# A nanobody against a RelE/ParE family toxin

A glutamine sits in a short loop between helices on our target, a bacterial RelE/ParE family toxin from a type II toxin-antitoxin system. Its amide can both donate and accept hydrogen bonds, and the starting nanobody surrounds it with polar side chains.

Target sequence: MIKSFRDQETQKVFSRQRSRKLPPDIQQVAYRKLRMLSNAQTLADLRIPPANRLEKLAGDRAGQYSIRINDQWRICFEWHDGGAYKVEIVDYH

Starting nanobody: QVQLVESGGALVQPGGSLRLSCAASGFTDDDLILRWYRQAPGKEREWVAGMLLRTGETSYEDSVKGRFTISRDDARNTVYLQMNSLKPEDTAVYYCNVRDGDDYWGQGTQVTVSS

Predicted structure:
């Protein structure tokens, strides 16, 4: 379950509203990934599909995880208490 | 409404094989993960494997990789767990689960691996 979002644009995409600030070509896939995140019970769920490339982040994002939207864009989040917190669509360029 | 019913649990010898079934219906769509969990006596329920229903893509807990395989018969709305090379530590009640907003669980099926 998604418990909180870090920004309004990510919340819009999850609410099936178009974001003017995010590329239009990633928003459909981002929505599907956010729905998978919302329906996840454990981090193990997020290894499906393998293209999610679930990763524990380091450095400035220590304590977060990411799943990929594509080669450039990711969804970053904190995971605790069976839920995702501070969920954010991030440009990893 | 989502309904899940497990079957196929049995007593088997170490090294044996068993196929579990999860009859699953009532999904709002197929962007859902069907999961197998197991719970051994005195232990917490643990994730075993999952399948994305839309694509058939799967993932497995490390201790079962290469021994367990999820498959699906879309025409019959059944997901299977093929369990090979069974070990005594695989003894547990096996559950299938789907979250579609709410969590849905089957009743469980007992697998016992013993000489």
């Amino acid at each position: 379950m998604i418990k909180s979002f870090r920004d309004q644009e990510t919340q819009k995409v999850f609410s099936r509203q178009r974001s003017r600030k995010l590329p239009p070509d990633i928003q459909q896939v981002a929505y599907r990934k956010l729905r998978m995140l919302s329906n996840a019970q454990t981090l193990a769920d997020l290894r499906i599909p393998p293209a999610n490339r679930l990763e524990k982040l380091a450095g400035d994002r220590a304590g977060q995880y990411s799943i990929r939207i594509n080669d450039q864009w990711r969804i970053c989040f904190e995971w605790h208490d069976g839920g995702a917190y501070k969920v954010e669509i991030v440009d990893y360029h | 409404q989502v309904q899940l019913v497990e079957s196929g649990g049995a007593l088997v010898q170490p090294g044996g094989s068993l196929r579990l079934s999860c009859a699953a219906s009532g999904f709002t769509d197929d962007d859902l993960i069907l999961r197998w969990y197991r719970q051994a006596p005195g232990k917490e329920r643990e994730w075993v494997a999952g399948m994305l229903l839309r694509t058939g893509e799967t993932s497995y807990e490390d201790s079962v990789k290469g021994r367990f395989t999820i498959s699906r018969d879309d025409a019959r709305n059944t997901v299977y767990l093929q369990m090979n090379s069974l070990k005594p530590e695989d003894t547990a009640v096996y559950y299938c689960n789907v979250r579609d907003g709410d969590d849905y669980w089957g009743q469980g099926t007992q697998v016992t691996v013993s000489s």

The structures and binding outcomes described here all come from computation, not experiment. Residues are numbered sequentially along each chain, without an antibody numbering scheme.

The glutamine is the target's Q41. To one side lies a helix carrying R32, R35, M36 and N39. To the other come D45, R47 and the nonpolar pair I48 and P49. Each variant is compared with the parent sequence, meaning the best design up to that point.

## CDR1 beside the target's D45

The first replacement, R to K at position 35 in CDR1, is expected to enhance affinity. The binder's arginine forms a salt bridge with the target's D45, leans on Q41 and hydrogen bonds to the backbone of N39. Lysine keeps only the contact with D45, salt bridge included, and the binder's N97 also loses its hydrogen bond to Q41.

A gain despite these losses suggests that the charge pairing is what matters, and that a slimmer side chain supplies it more comfortably. K35 joins the parent sequence.

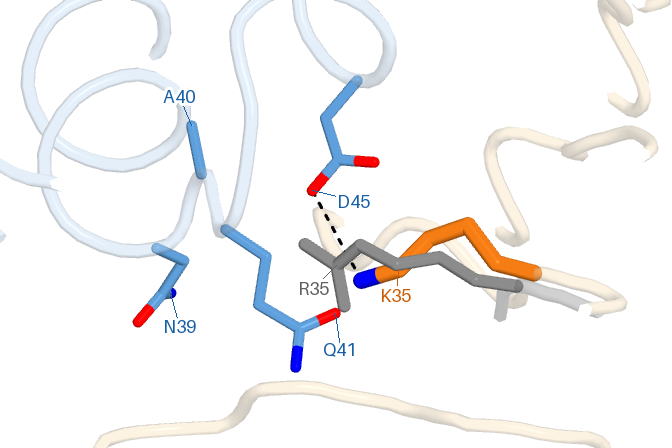
R to K at binder position 35 near the target's N39, Q41 and D45, with the old side chain in gray, the new one in orange and target residues in blue. Each close-up shows one of several predicted models, with close polar atoms joined by dashes; only those that persist from model to model count as bonds in the text.

## CDR3 at the glutamine loop, CDR2 at the proline

A variant combining L to H at position 52, R to Y at position 99 and D to E at position 100 ranks far lower. In the parent sequence, L52 in CDR2 rests against the target's P49. In CDR3, R99 lies along N39 and Q41 and hydrogen bonds to the backbone of A40, while D100 only grazes N39. The variant cannot be placed reliably on the target, and this result alone does not say which replacement is responsible.

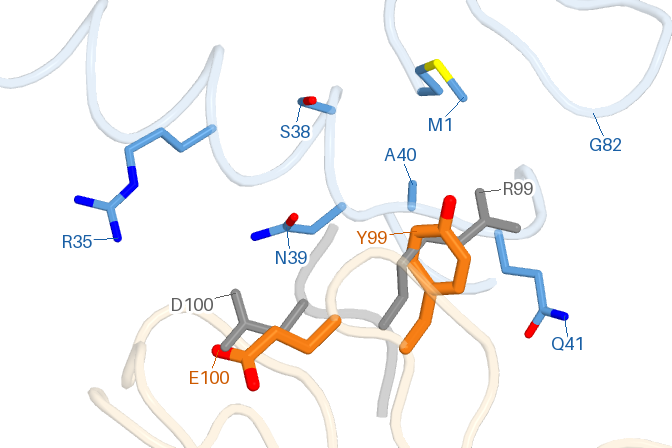
R to Y at binder position 99 and D to E at 100, near the target's N39, A40 and Q41.

On its own, R to Y at position 99 makes the nanobody much less likely to bind, by the model. Again no dependable complex emerges. Arginine can lay its flexible chain along the loop and offer a hydrogen bond to the backbone, a combination that a rigid aromatic ring probably cannot reproduce.

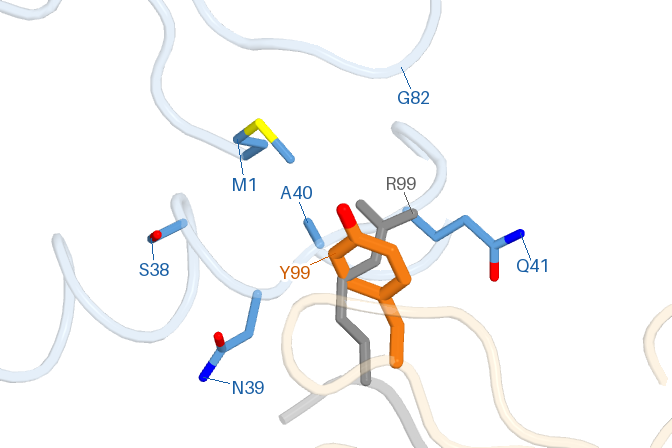
R to Y at binder position 99, with the target's N39, A40 and Q41.

L to H at position 52, also taken alone, is expected to reduce affinity sharply. The binding geometry becomes uncertain here too. Leucine is a natural partner for the nonpolar ring of the target's P49, and histidine's flat, more polar ring is plausibly a poor substitute. Either this replacement or the tyrosine at 99 is thus enough for a large drop.

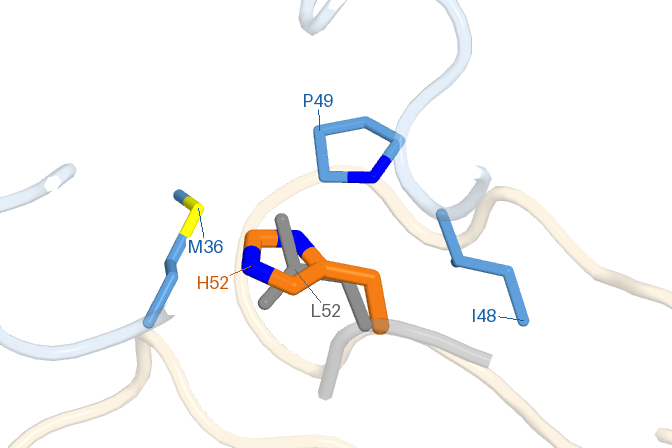
L to H at binder position 52, with the target's M36, I48 and P49.

Nearby in CDR2, T to I at position 55 also ranks far below the parent sequence. The threonine has no consistent contact with the target, yet with isoleucine the model cannot settle on a complex. The contacts do not explain this, though an effect on the loop's own shape is possible.

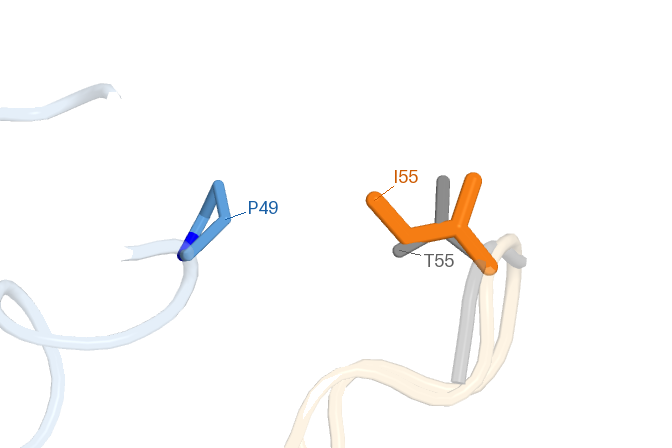
T to I at binder position 55, near the target's P49.

## Around the target's R47 and Q41

Together, S to E at position 59, R to Y at position 99 and D to E at position 100 give a variant that is far less likely to bind, by the model. The parent's S59, in CDR2, touches the target's I48, but the variant yields no trustworthy arrangement to compare. Since tyrosine at 99 causes a large drop by itself, we learn little about either glutamate.

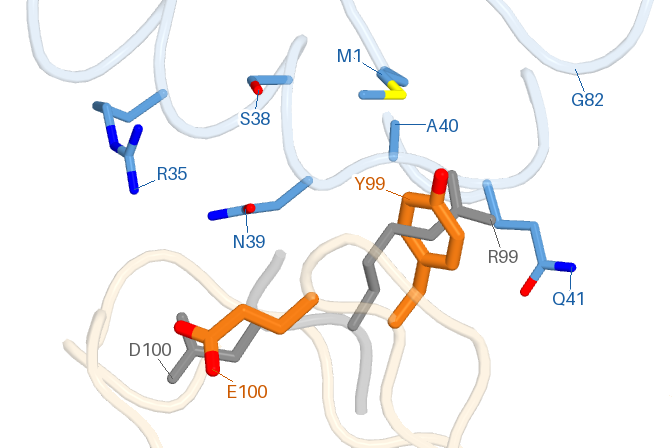
R to Y at binder position 99 and D to E at 100, beside the target's N39, A40 and Q41.

The next variant pairs S to E at position 59 with D to H at position 100 and D to S at position 103, and it ranks higher. E59 keeps the contact with the target's I48 and reaches R47 to form a salt bridge. In CDR3, H100 brushes N39 just as the aspartate did, and S103 preserves the hydrogen bond to Q41. Elsewhere, the binder's I33 now meets D45, and its framework residue Y37 touches and hydrogen bonds to T42.

The new charge pair is an appealing explanation, but the credit cannot be divided among the replacements. All three enter the parent sequence.

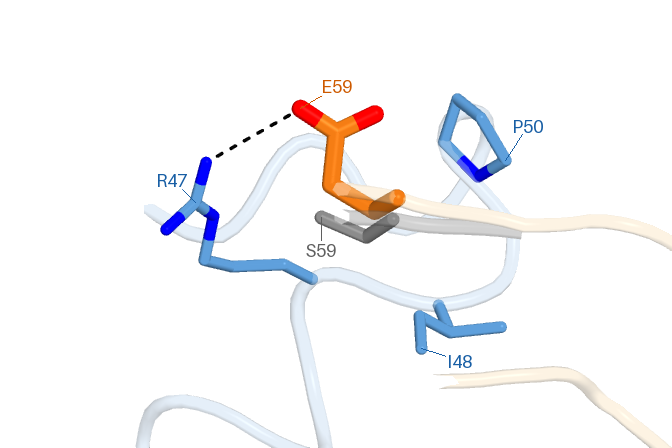
S to E at binder position 59, with the target's R47, I48 and P50.

## CDR1 and the target's first helix at the site

Restoring the original residue, K to R at position 35, is expected to reduce affinity. The binder's arginine keeps the salt bridge with D45 and recovers its contacts with N39 and Q41, while R99 gains a contact with the target's M1. However, Y37 loses hydrogen bonds to T42 and D45, and L52 comes away from P49. The bulkier arginine may disturb how its neighbors sit. Lysine, now preferred in both backgrounds, stays.

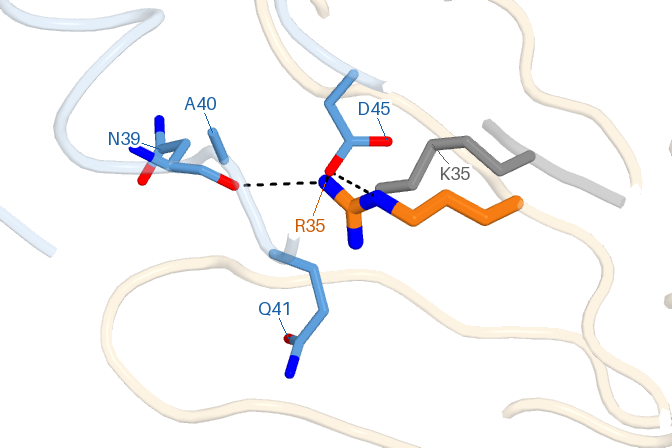
K to R at binder position 35, with the target's N39, Q41 and D45.

Combining D to R at position 31, L to Y at position 52 and G to E at position 101 sends the design far down the ranking. The parent's D31, in CDR1, forms a salt bridge with the target's R35, whereas arginine finds no lasting contact. Y52 only skims M36, I48 and P49, where leucine sat firmly against M36 and P49. E101 retains glycine's backbone hydrogen bond to N39.

The binder also loses the salt bridge from D29 to the target's R35 and the contact between E57 and P49, although R54 no longer sits near the like-charged R32. A positive charge facing an arginine-rich helix and a poor fit at P49 could each contribute.

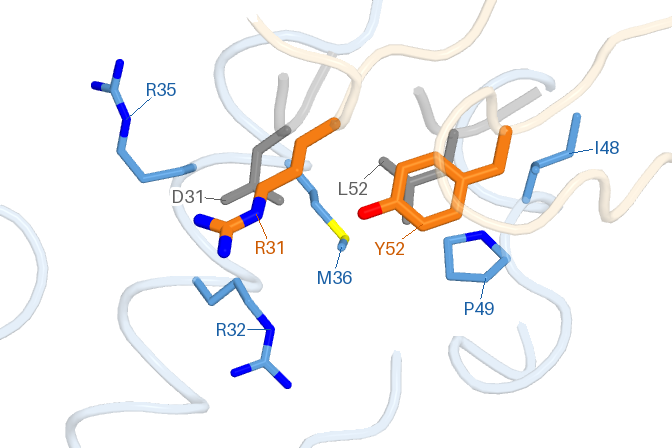
D to R at binder position 31 and L to Y at 52, with the target's R32, R35, M36, I48 and P49.

With D to W at position 29, D to E at position 31 and E to L at position 59, predicted affinity is about unchanged. W29 gives up the salt bridge with the target's R35 and makes no regular contact, but the binder's D30 picks up a bridge to that arginine. E31 lies against the target's R32 and R35 and makes a backbone hydrogen bond with N39. L59 still touches R47 and I48 but cannot form a salt bridge.

Among other shifts, the binder's R99 gains contact with A40, while I33 leaves I48 and Y60 loses a backbone hydrogen bond to R47. Gains and losses may cancel, and the parent sequence is kept.

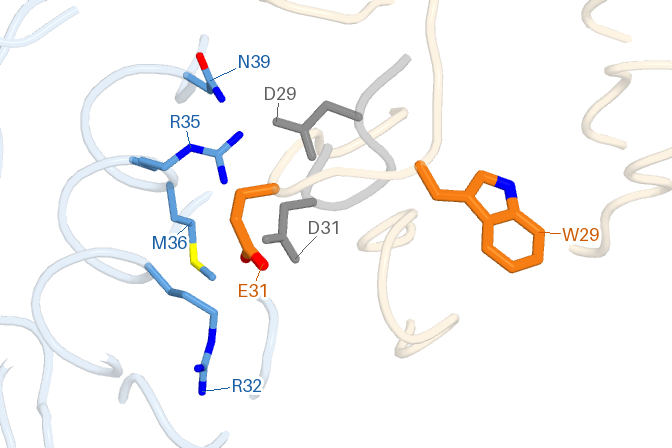
D to W at binder position 29 and D to E at 31, with the target's R32, R35 and N39.

## CDR3 along the loop from N39 to Q41

R to P at position 99 is expected to reduce affinity greatly. In this parent, R99 lies against the target's N39 and Q41 and hydrogen bonds to the backbones of A40 and G82. With proline, no reliable complex is predicted. Proline has neither the reach nor the hydrogen bond donors of arginine, and it may also distort CDR3.

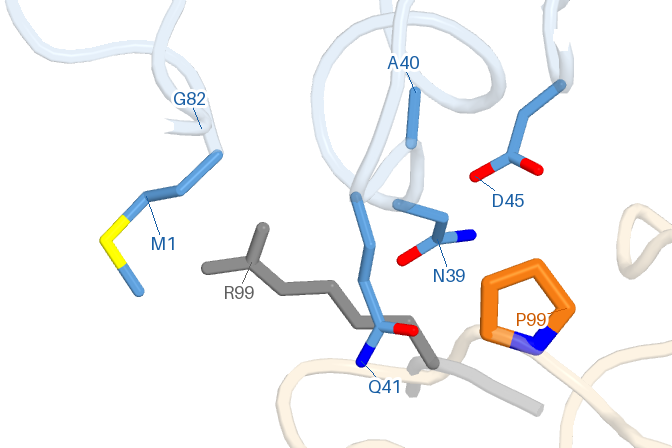
R to P at binder position 99, with the target's N39, A40, Q41 and G82.

The variant with S to E at position 103 ranks much lower. Glutamate keeps the hydrogen bond to the target's Q41 and even adds close contact with it, but the binder's Y37 loses its hold on T42 and its hydrogen bond to D45. Serine and the original aspartate are both shorter, so the extra length may push the neighboring framework out of position.

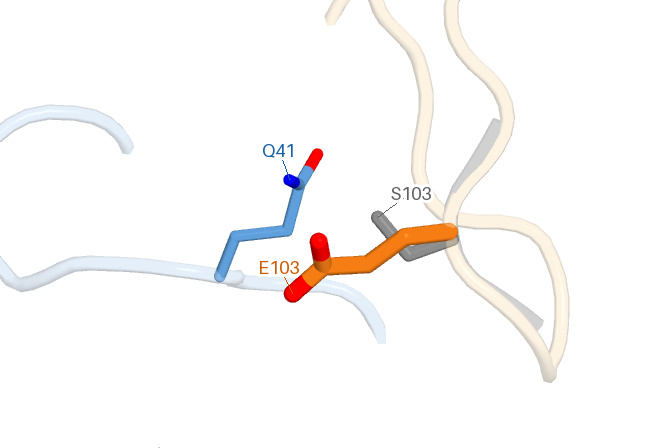
S to E at binder position 103, beside the target's Q41.

Making E to G at position 57, R to S at position 99 and G to A at position 101 leaves the nanobody much less likely to bind, by the model. These positions provide a contact with the target's P49, the arginine's grip on the loop and a backbone hydrogen bond to N39, respectively. The variant's placement is too uncertain to read. Losing R99 is a likely contributor, given the earlier results, but serine is not tested alone.

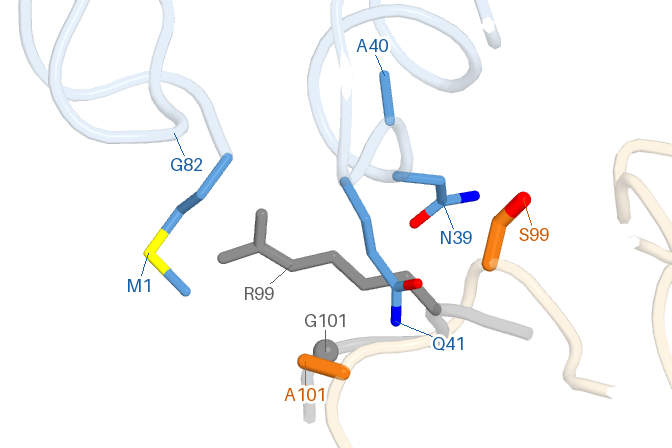
R to S at binder position 99 and G to A at 101, with the target's N39, A40 and Q41.

## CDR1 between the target's R32 and I48

By itself, D to E at position 31 is expected to enhance affinity. Aspartate pairs with the target's R35, while the longer glutamate lies along both R32 and R35 and makes a backbone hydrogen bond with N39. The binder's D30 takes up a salt bridge with that R35, and R99 gains contact with A40, although G101 loses its bond to N39.

Keeping the negative charge while extending its reach seems to suit this basic helix. The result also suggests that W29 and L59, taken together, offset this benefit earlier. E31 is carried forward.

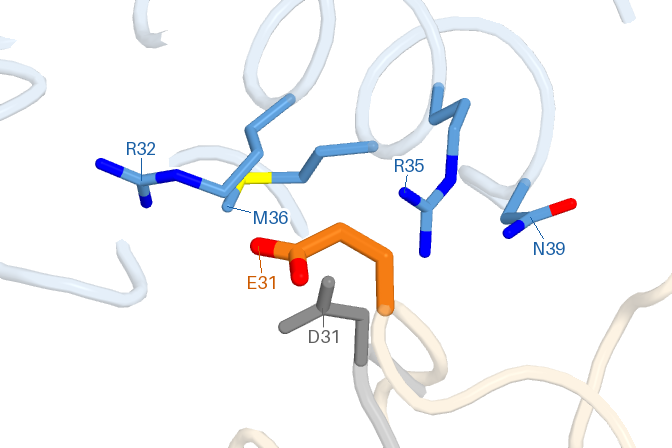
D to E at binder position 31, with the target's R32, R35 and N39.

I to P at position 33 ranks higher still. Isoleucine touches the target's M36 and D45, whereas proline sits against I48. The binder's framework gains contacts too: Y37 meets Q41, W47 meets the target's R47, and D62 forms a salt bridge with that arginine. E31, meanwhile, loses the contacts it had just gained.

A compact, rigid proline may shape CDR1 so that the framework settles closer to the target. P33 becomes part of the parent sequence.

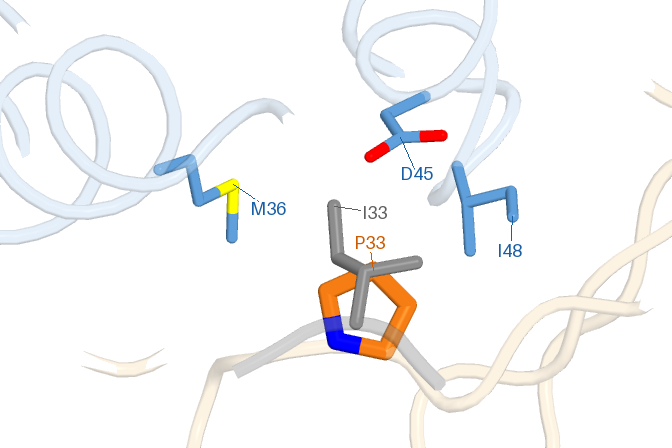
I to P at binder position 33, with the target's M36, D45 and I48.

## The contacts at P49 and Q41

A large reduction in affinity is expected from L to N at position 52. Leucine's firm contact with the target's P49 gives way to glancing ones with M36, I48 and P49. The binder's R54 comes near the like-charged R32, and H100 loses a hydrogen bond to the target's R35. New contacts between N97 and Q41 evidently do not compensate. Together with the histidine result, this suggests that the patch needs leucine's nonpolar surface and shape.

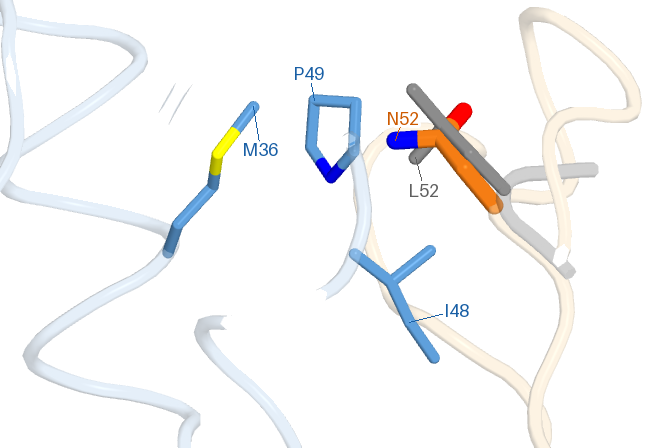
L to N at binder position 52, with the target's M36, I48 and P49.

S to L at position 103 ranks far below the parent sequence, with no convincing complex predicted. Leucine's side chain cannot replace serine's hydrogen bond to the target's Q41, and it adds bulk. Since glutamate keeps that bond and still fares badly, the position probably needs to be both short and polar.

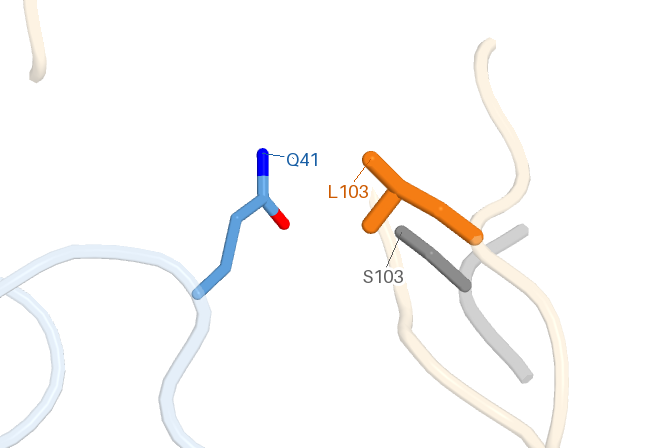
S to L at binder position 103, beside the target's Q41.

## The whole interface

The best design overall carries E31, P33, K35, E59, H100 and S103. It ranks far above the starting nanobody, and its interface is predicted with confidence.

Final nanobody: QVQLVESGGALVQPGGSLRLSCAASGFTDDELPLKWYRQAPGKEREWVAGMLLRTGETEYEDSVKGRFTISRDDARNTVYLQMNSLKPEDTAVYYCNVRHGDSYWGQGTQVTVSS

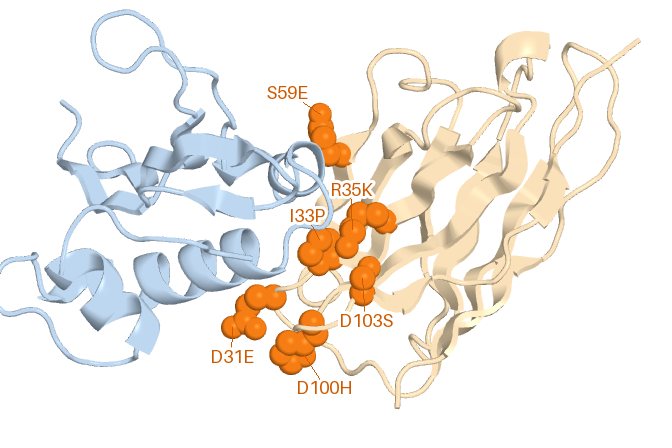
The whole final complex, with the target in pale blue, the binder in pale orange and side chains that differ from the start as orange spheres.

At the target's glutamine loop, the predictions favor arginine at binder position 99, lying along N39 and Q41 and bonding to the backbone of A40, and a short polar residue at 103 that hydrogen bonds to Q41. They favor lysine over arginine at 35 as the partner for D45. The framework shares this work, with Y37 bonding to T42 and D45 and W47 covering A44, D45, R47 and I48.

On the flanks, the predictions favor acidic partners for the target's arginines. In the final model, the binder's E31 pairs with R32, and E59 and D62 pair with R47, though the separate value of those last two is untested. The nonpolar patch is best served by proline at 33 against I48 and leucine at 52 against P49.

The predictions argue against tyrosine or proline at 99, longer side chains at 103, polar residues at 52 and isoleucine at 55. Tyrosine at 52 and arginine at 31 are suspect too, although they appear only in combination. Above all, they disfavor extra local contacts that come at the cost of Y37's hold on the target.